Shaping a nanobody against a bacterial tetraphosphatase

A loop phenylalanine stood out on the modelled surface of the target, the asymmetrical bis(5'-nucleosyl)-tetraphosphatase of Gammaproteobacteria. A 117-residue nanobody covering this ring was mutated stepwise, each variant being made from the running best and compared with it. All structures and effects on binding were computed rather than measured.

Target sequence: MVLSAGVVVIRREGESCRFLLLRVFNYWDFPKGEVEPGEDPLVAARREVREETGIAELEFPWGEIFVETEPYGSSRRRKVARYYLAETAVREVELPVNPELGRPEHDEYRWASYEEARRLLGERVGKVLRWAAERSGCR

Starting nanobody, numbered sequentially rather than by an antibody scheme: QVQLVESGGGLVQAGDSLRLSCAASGRTDSLIETGWFRQAPGKERERVASIRVYGGSTDYADSVKGRFTISRDNAKRTLYLQMNTLKPEDTAVYYCAAFDGDEGMYWGQGTQVTVSS

This is the structural model for those sequences.
């Protein structure tokens, strides 16, 4: 079982919230990646946010709560994704260039409203969005 | 765990056609979308065309619509790009790419296409 760790990153705009999403092809997700051997999952989640978006400044006003997906993926490489919940004041996102590819691994980023995120995300990650909205009070 | 190998590139004249192929090997059963990207000197890599592994729906960059056709042969695990009516601005390294819907993004080494006027 492979564990990936990521963060639902929220940015407040007055009474509304924005959710940080990344796209590959036509598929959207929150920033996340595989937890390395011996690495703490929250440390991995923070690292992946920084590596994929340039954001290092995350606050955890709800504590280090998380949700995990049901297992998914092929029978030979089953995965679980753990998503923490965090807030940032940082607006700037940089999609870093992968040195081996000469381009970012993600095609696009978006600070999405709840309704937009709900439309963009698939069923598995959409459950994570709903959990995050419930815990944060963000819509 | 997925390997992609492109072939079919070359030097051609404007107006010519070329067909690119991409052979996939390894653990390909998890892939959900495949496509072609290209990168011209001094430019960022751009998506040219993509096709879903299941259902076969396609998407094209505006600059190639009507001229390029993406297709798959699932039995041979091969992706194709038929490029008709080539223009000098189509000159680029063309890369095959595949995505597993999660964190698995795979790239080939690229094949050069050069279109002279």
């Amino acid at each position: 079982m492979v564990l990936s760790a990521g963060v639902v990153v929220i940015r407040r705009e007055g009474e509304s919230c924005r959710f940080l999403l990344l796209r590959v092809f036509n598929y959207w997700d929150f920033p996340k990646g595989e937890v390395e051997p011996g690495e703490d999952p929250l440390v991995a989640a923070r690292r992946e946010v920084r590596e994929e978006t340039g954001i290092a400044e995350l606050e955890f006003p709800w504590g280090e709560i998380f949700v995990e997906t049901e297992p998914y993926g092929s029978s030979r490489r089953r995965k679980v994704a753990r998503y923490y919940l965090a807030e940032t004041a940082v607006r700037e996102v940089e999609l870093p260039v992968n040195p081996e590819l000469g381009r970012p691994e993600h095609d696009e980023y978006r600070w999405a409203s709840y309704e937009e995120a709900r439309r963009l995300l698939g069923e598995r990650v959409g459950k994570v969005l709903r959990w995050a909205a419930e815990r944060s009070g963000c819509r | 765990q997925v390997q992609l190998v492109e072939s079919g590139g070359g030097l051609v004249q404007a107006g010519d056609s070329l067909r690119l192929s991409c052979a996939a090997s390894g653990r390909t059963d998890s892939l959900i979308e495949t496509g072609w990207f290209r990168q011209a000197p001094g430019k960022e890599r751009e998506r040219v065309a993509s096709i879903r592994v299941y259902g076969g729906s396609t998407d094209y960059a505006d600059s190639v619509k009507g001229r390029f056709t993406i297709s798959r042969d699932n039995a041979k695990r091969t992706l194709y790009l038929q490029m008709n009516t080539l223009k000098p601005e189509d000159t680029a390294v063309y890369y095959c790419a595949a995505f597993d819907g999660d964190e698995g993004m795979y790239w080939g080494q690229g094949t050069q296409v050069t279109v002279s006027s």

The ring, target Phe25, was initially surrounded by binder Glu33, Phe37, Ser50, Phe99 and Met105. Elsewhere, Asp102 and Glu103 of the binder's CDR3 loop faced target Lys32 and Lys79.

The prediction for G35Q, in CDR1, placed it far below the running best. Binder Gly35 had only grazed target Phe25, and with glutamine there the nanobody could not be placed reliably. Glycine has no side chain, so it may have left room that the ring needed.

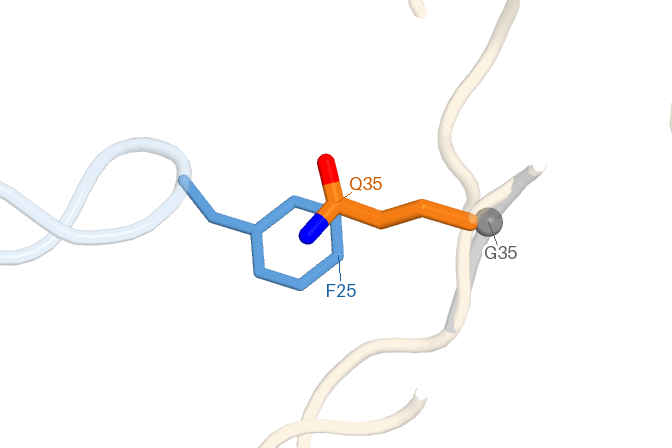
G35Q overlaid on the earlier design's pose beside target Phe25, with the old residue gray, the new side chain orange and the target blue. These views use one predicted model apiece and draw its polar contacts as dashes; only those that persist from model to model count as bonds in the text.

Against the target, the CDR3 variant F99M was predicted to perform far worse than the running best. Binder Phe99 had rested against target Val24, Phe25 and Tyr27, whereas methionine gave no dependable binding arrangement. A flexible chain was probably a poor substitute for a flat ring on this largely aromatic patch.

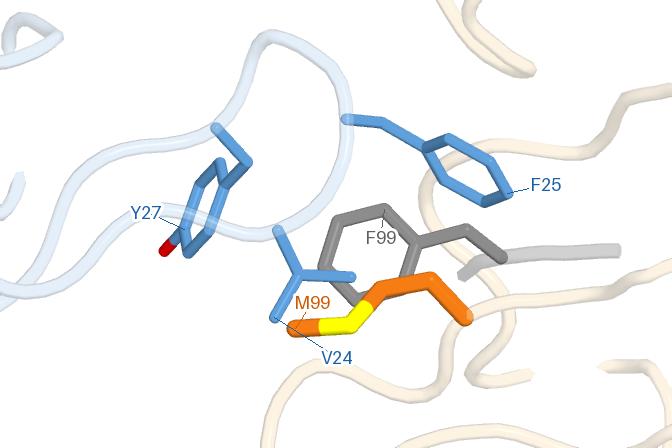
F99M with target Val24, Phe25 and Tyr27.

Following E103L in CDR3, predicted binding was reduced. Binder Glu103 had formed salt bridges with target Lys32 and Lys79 and a hydrogen bond to Ser4. Leucine could make none of these and lay instead against target Leu22, Val24, Asp29 and His106. Binder Asp100 picked up target Lys79, and binder Asp102 reached target Ser4, apparently without making up the loss.

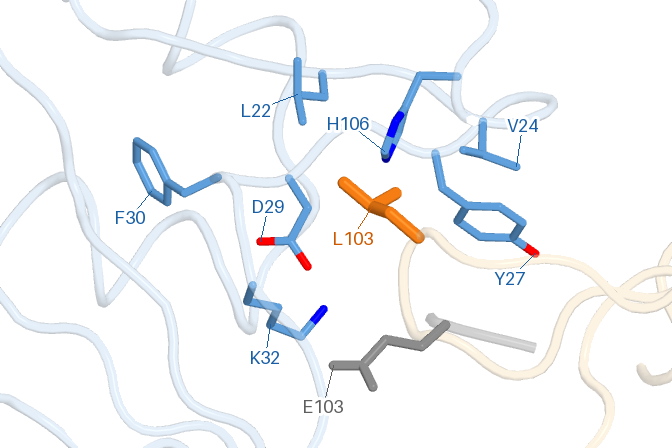
E103L with target residues including Leu22, Val24, Asp29, Lys32 and His106.

When G35N was introduced, the computed verdict was severe impairment. The light touch of binder Gly35 on target Phe25 gave way to a complex too uncertain to interpret. Asparagine is shorter than glutamine, which suggested that even a modest side chain crowded this spot.

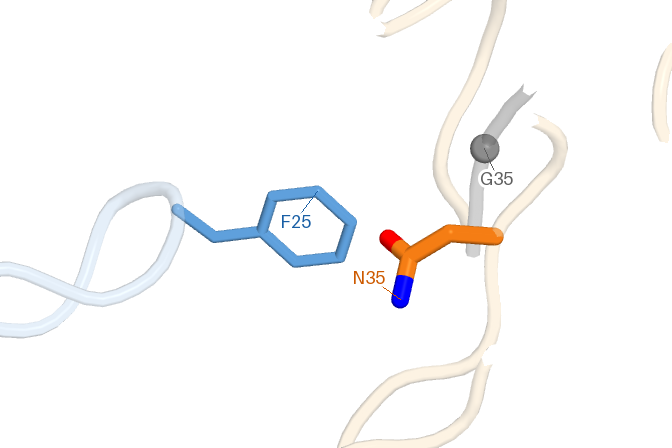
G35N beside target Phe25.

Owing to S50V in CDR2, the modelled interaction was undermined. Valine lay against target Phe25 just as serine had, and binder Ala97 also came into contact with the ring. The contacts did not explain the decline, although valine's branched shape may have fitted less well.

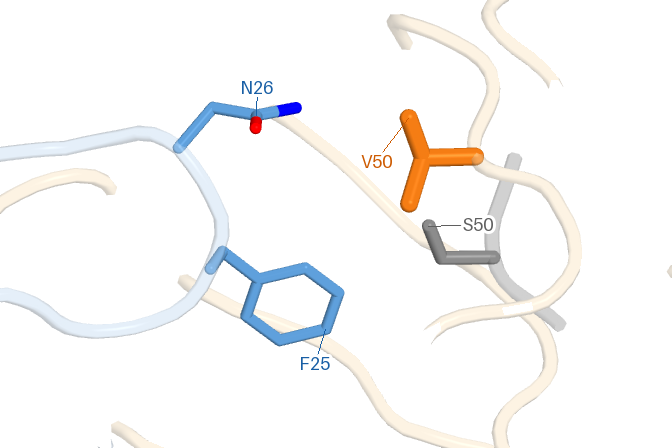
S50V with target Phe25 and Asn26.

The calculation put D102N, in CDR3, far below the running best. Binder Asp102 had formed salt bridges with target Lys32 and Lys79 while touching and hydrogen bonding to Tyr72. With asparagine, no trustworthy placement emerged. Because the amide has nearly the same shape as the acid, the missing negative charge was the likely cause.

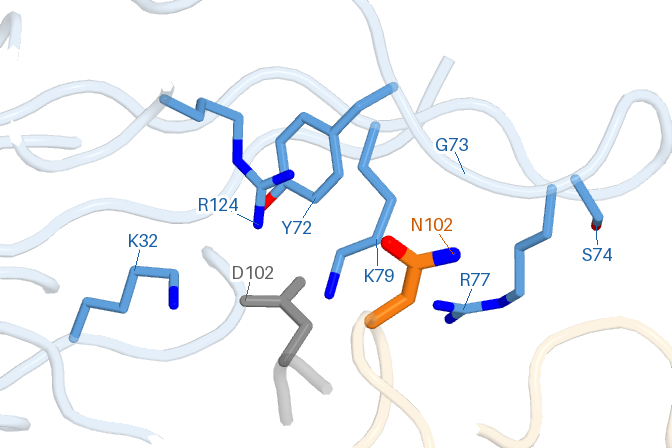
D102N overlaid on the earlier design's pose, with target residues including Lys32, Tyr72 and Lys79.

The G35R variant fared far worse than the running best in prediction. Where glycine had skimmed target Phe25, a long, charged arginine left the nanobody without a convincing position, again consistent with a shortage of space.

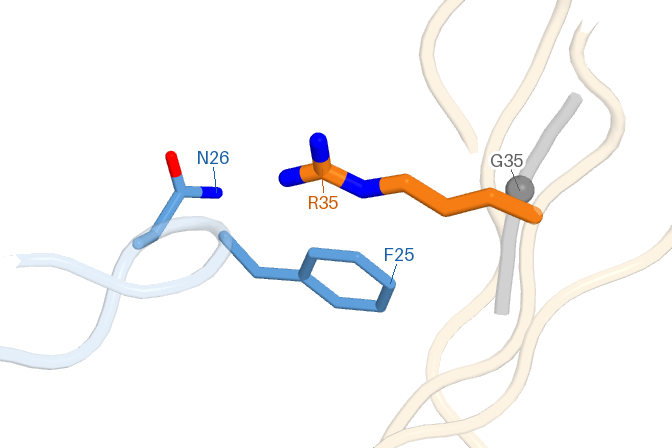
G35R with target Phe25 and Asn26.

Following M105L in CDR3, predicted binding was enhanced, and this variant replaced the starting design as the running best. Methionine had touched target Val24 and Phe25, while leucine touched Val24 and Glu105. Binder Glu103 also gained a hydrogen bond to the backbone of target Glu34, and binder Arg27 now lay near target Arg77 instead of Arg76. Leucine, similarly hydrophobic but less flexible, may have seated the loop better.

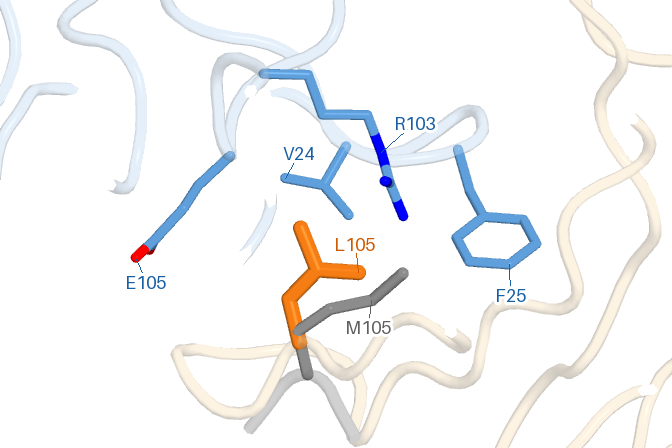
M105L with target Val24, Phe25, Arg103 and Glu105.

When F99S was added, the predicted result was impaired binding. Serine still met target Phe25 but lost the phenylalanine's contacts with Val24 and Tyr27, and a new hydrogen bond from binder Glu33 to target Asn26 evidently did not compensate. This again argued for a broad ring, though the contacts left unclear why serine cost less than methionine had.

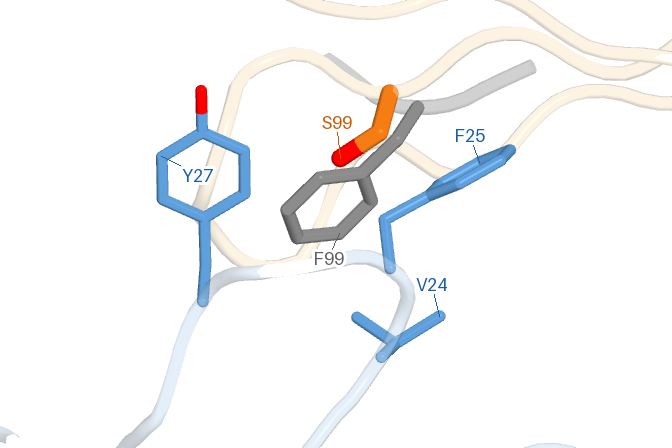
F99S with target Val24, Phe25 and Tyr27.

Because of D102K, the computed interaction was badly undermined. The aspartate had paired with target Lys32 and Lys79, whereas the lysine variant yielded no reliable complex. Repulsion between positive charges was plausible, although D102N suggested that losing the acid was damaging enough.

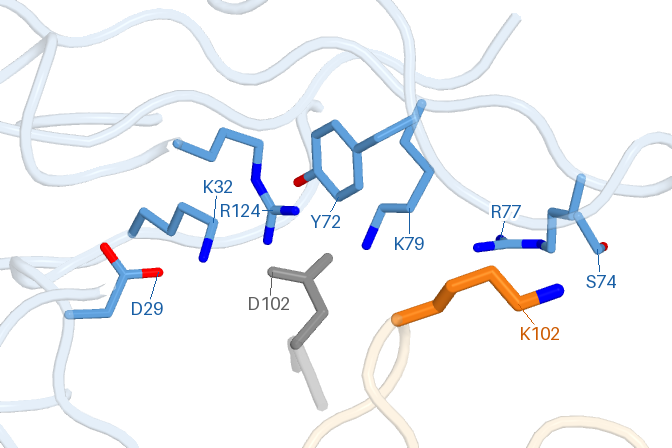
D102K overlaid on the earlier design's pose, with target residues including Asp29, Lys32, Tyr72 and Lys79.

The prediction for D29G, in CDR1, placed it above the running best, and it was carried forward with M105L. Binder Asp29 had formed a salt bridge with target Arg76 in the preceding model. Glycine made no lasting contact, but binder Glu33 gained a hydrogen bond to target Asn26. Glycine's backbone freedom may have let the loop settle in a way worth more than the lost charge pair.

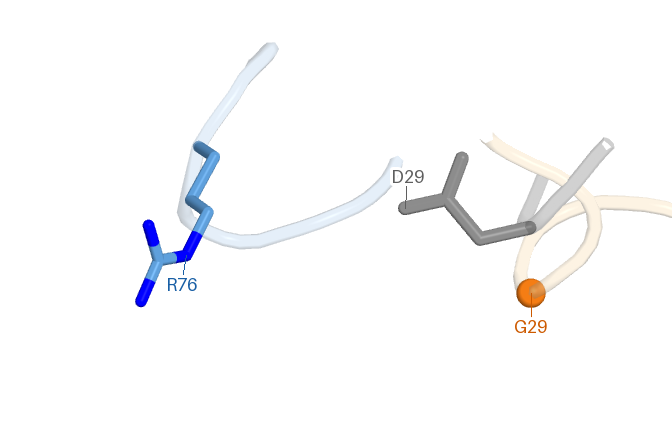
D29G beside target Arg76.

Tried again on this double mutant, G35R was predicted to perform far worse than the running best. Glycine had still only brushed target Phe25, and arginine again left the binding mode unresolved. The two retained mutations had apparently opened no room here.

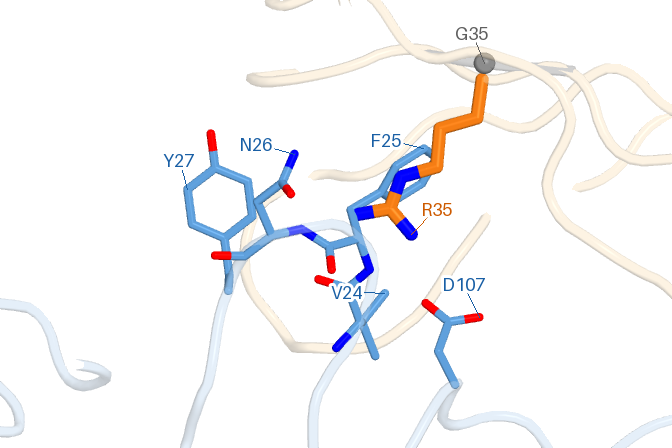
G35R overlaid on the earlier design's pose, with target Val24, Phe25, Asn26, Tyr27 and Asp107.

Following E103R, expected binding was sharply reduced. Arginine stayed against target Lys32 and Gly33, hydrogen bonded to the Lys32 backbone and formed a salt bridge with target Glu52. However, glutamate's bridges to both lysines disappeared, as did its hydrogen bonds to target Ser4 and the Glu34 backbone. Binder Arg45 also traded its contacts with target Leu101 for a salt bridge to Asp107. The new pairings seemed unable to replace an acid beside the lysines.

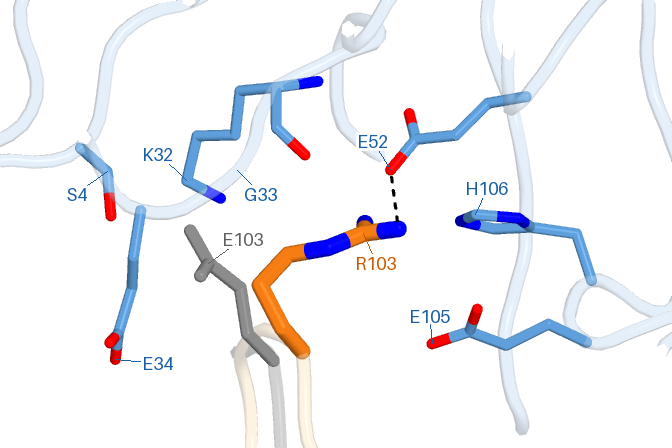
E103R with target residues including Ser4, Lys32, Gly33, Glu34 and Glu52.

When I32M was introduced into CDR1, the computed verdict was improvement, and the mutation joined the running best. Methionine lay against target Tyr27, as isoleucine had. Binder Arg52 gained contact with target Asn26, while binder Glu33 ceased to press on Tyr27. The longer, unbranched side chain may have allowed its neighbours a better fit.

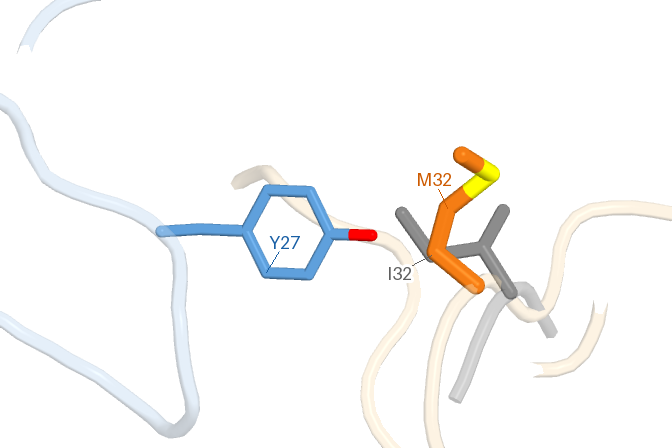
I32M beside target Tyr27.

Owing to E103Q, the modelled interaction was greatly weakened. Glutamine preserved the packing against target Lys32 and Gly33 but lost both salt bridges and the hydrogen bond to Ser4, pointing to charge rather than shape as the requirement. Binder Asp100 paired with target Lys79, as it had in E103L, so that pairing did not explain why leucine had been less harmful.

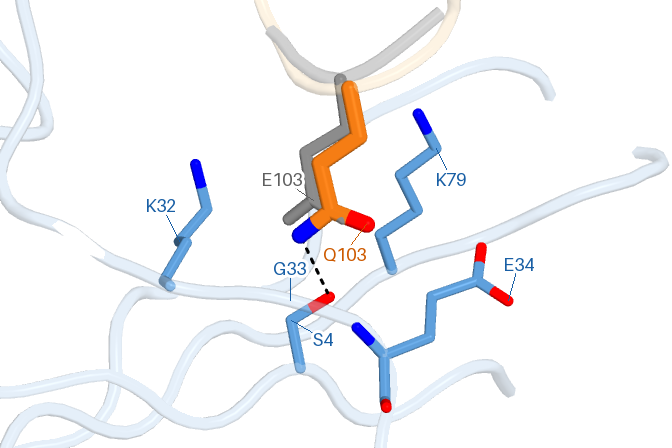
E103Q with target Ser4, Lys32, Gly33, Glu34 and Lys79.

The best design overall was D29G+I32M+M105L, which was predicted to bind far better than the starting nanobody and had a confidently modelled interface.

Final sequence: QVQLVESGGGLVQAGDSLRLSCAASGRTGSLMETGWFRQAPGKERERVASIRVYGGSTDYADSVKGRFTISRDNAKRTLYLQMNTLKPEDTAVYYCAAFDGDEGLYWGQGTQVTVSS

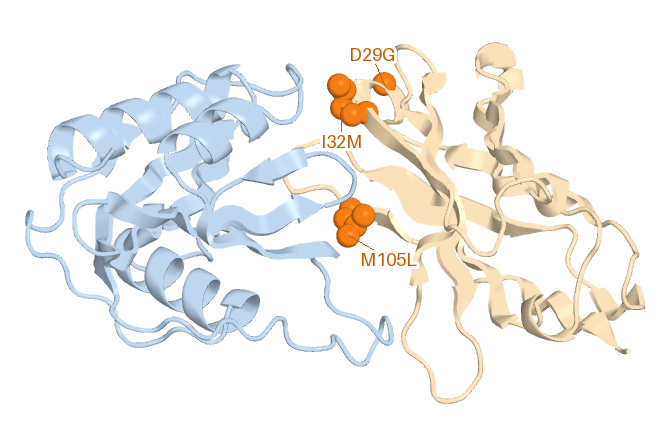
The final complex, with the target pale blue, the binder pale orange and the mutated positions as orange spheres.

Taken together, the predictions favored a binder with two anchors. One was a close fit around target Val24, Phe25 and Tyr27, with aromatic Phe99 spanning all three and hydrophobic Leu105 and Met32 meeting Val24 and Tyr27, respectively. Beside Phe25, the small binder residues Gly35 and Ser50 were preferred. The other anchor was the acidic pair Asp102 and Glu103, bridging target Lys32 and Lys79. Glycine was favored over aspartate at binder position 29, while framework Phe37, Arg45 and Trp107 supplied contacts whose importance went untested. The predictions argued against adding bulk at binder positions 35 or 50, removing the ring at 99, and neutralizing or reversing the charge at 102 or 103.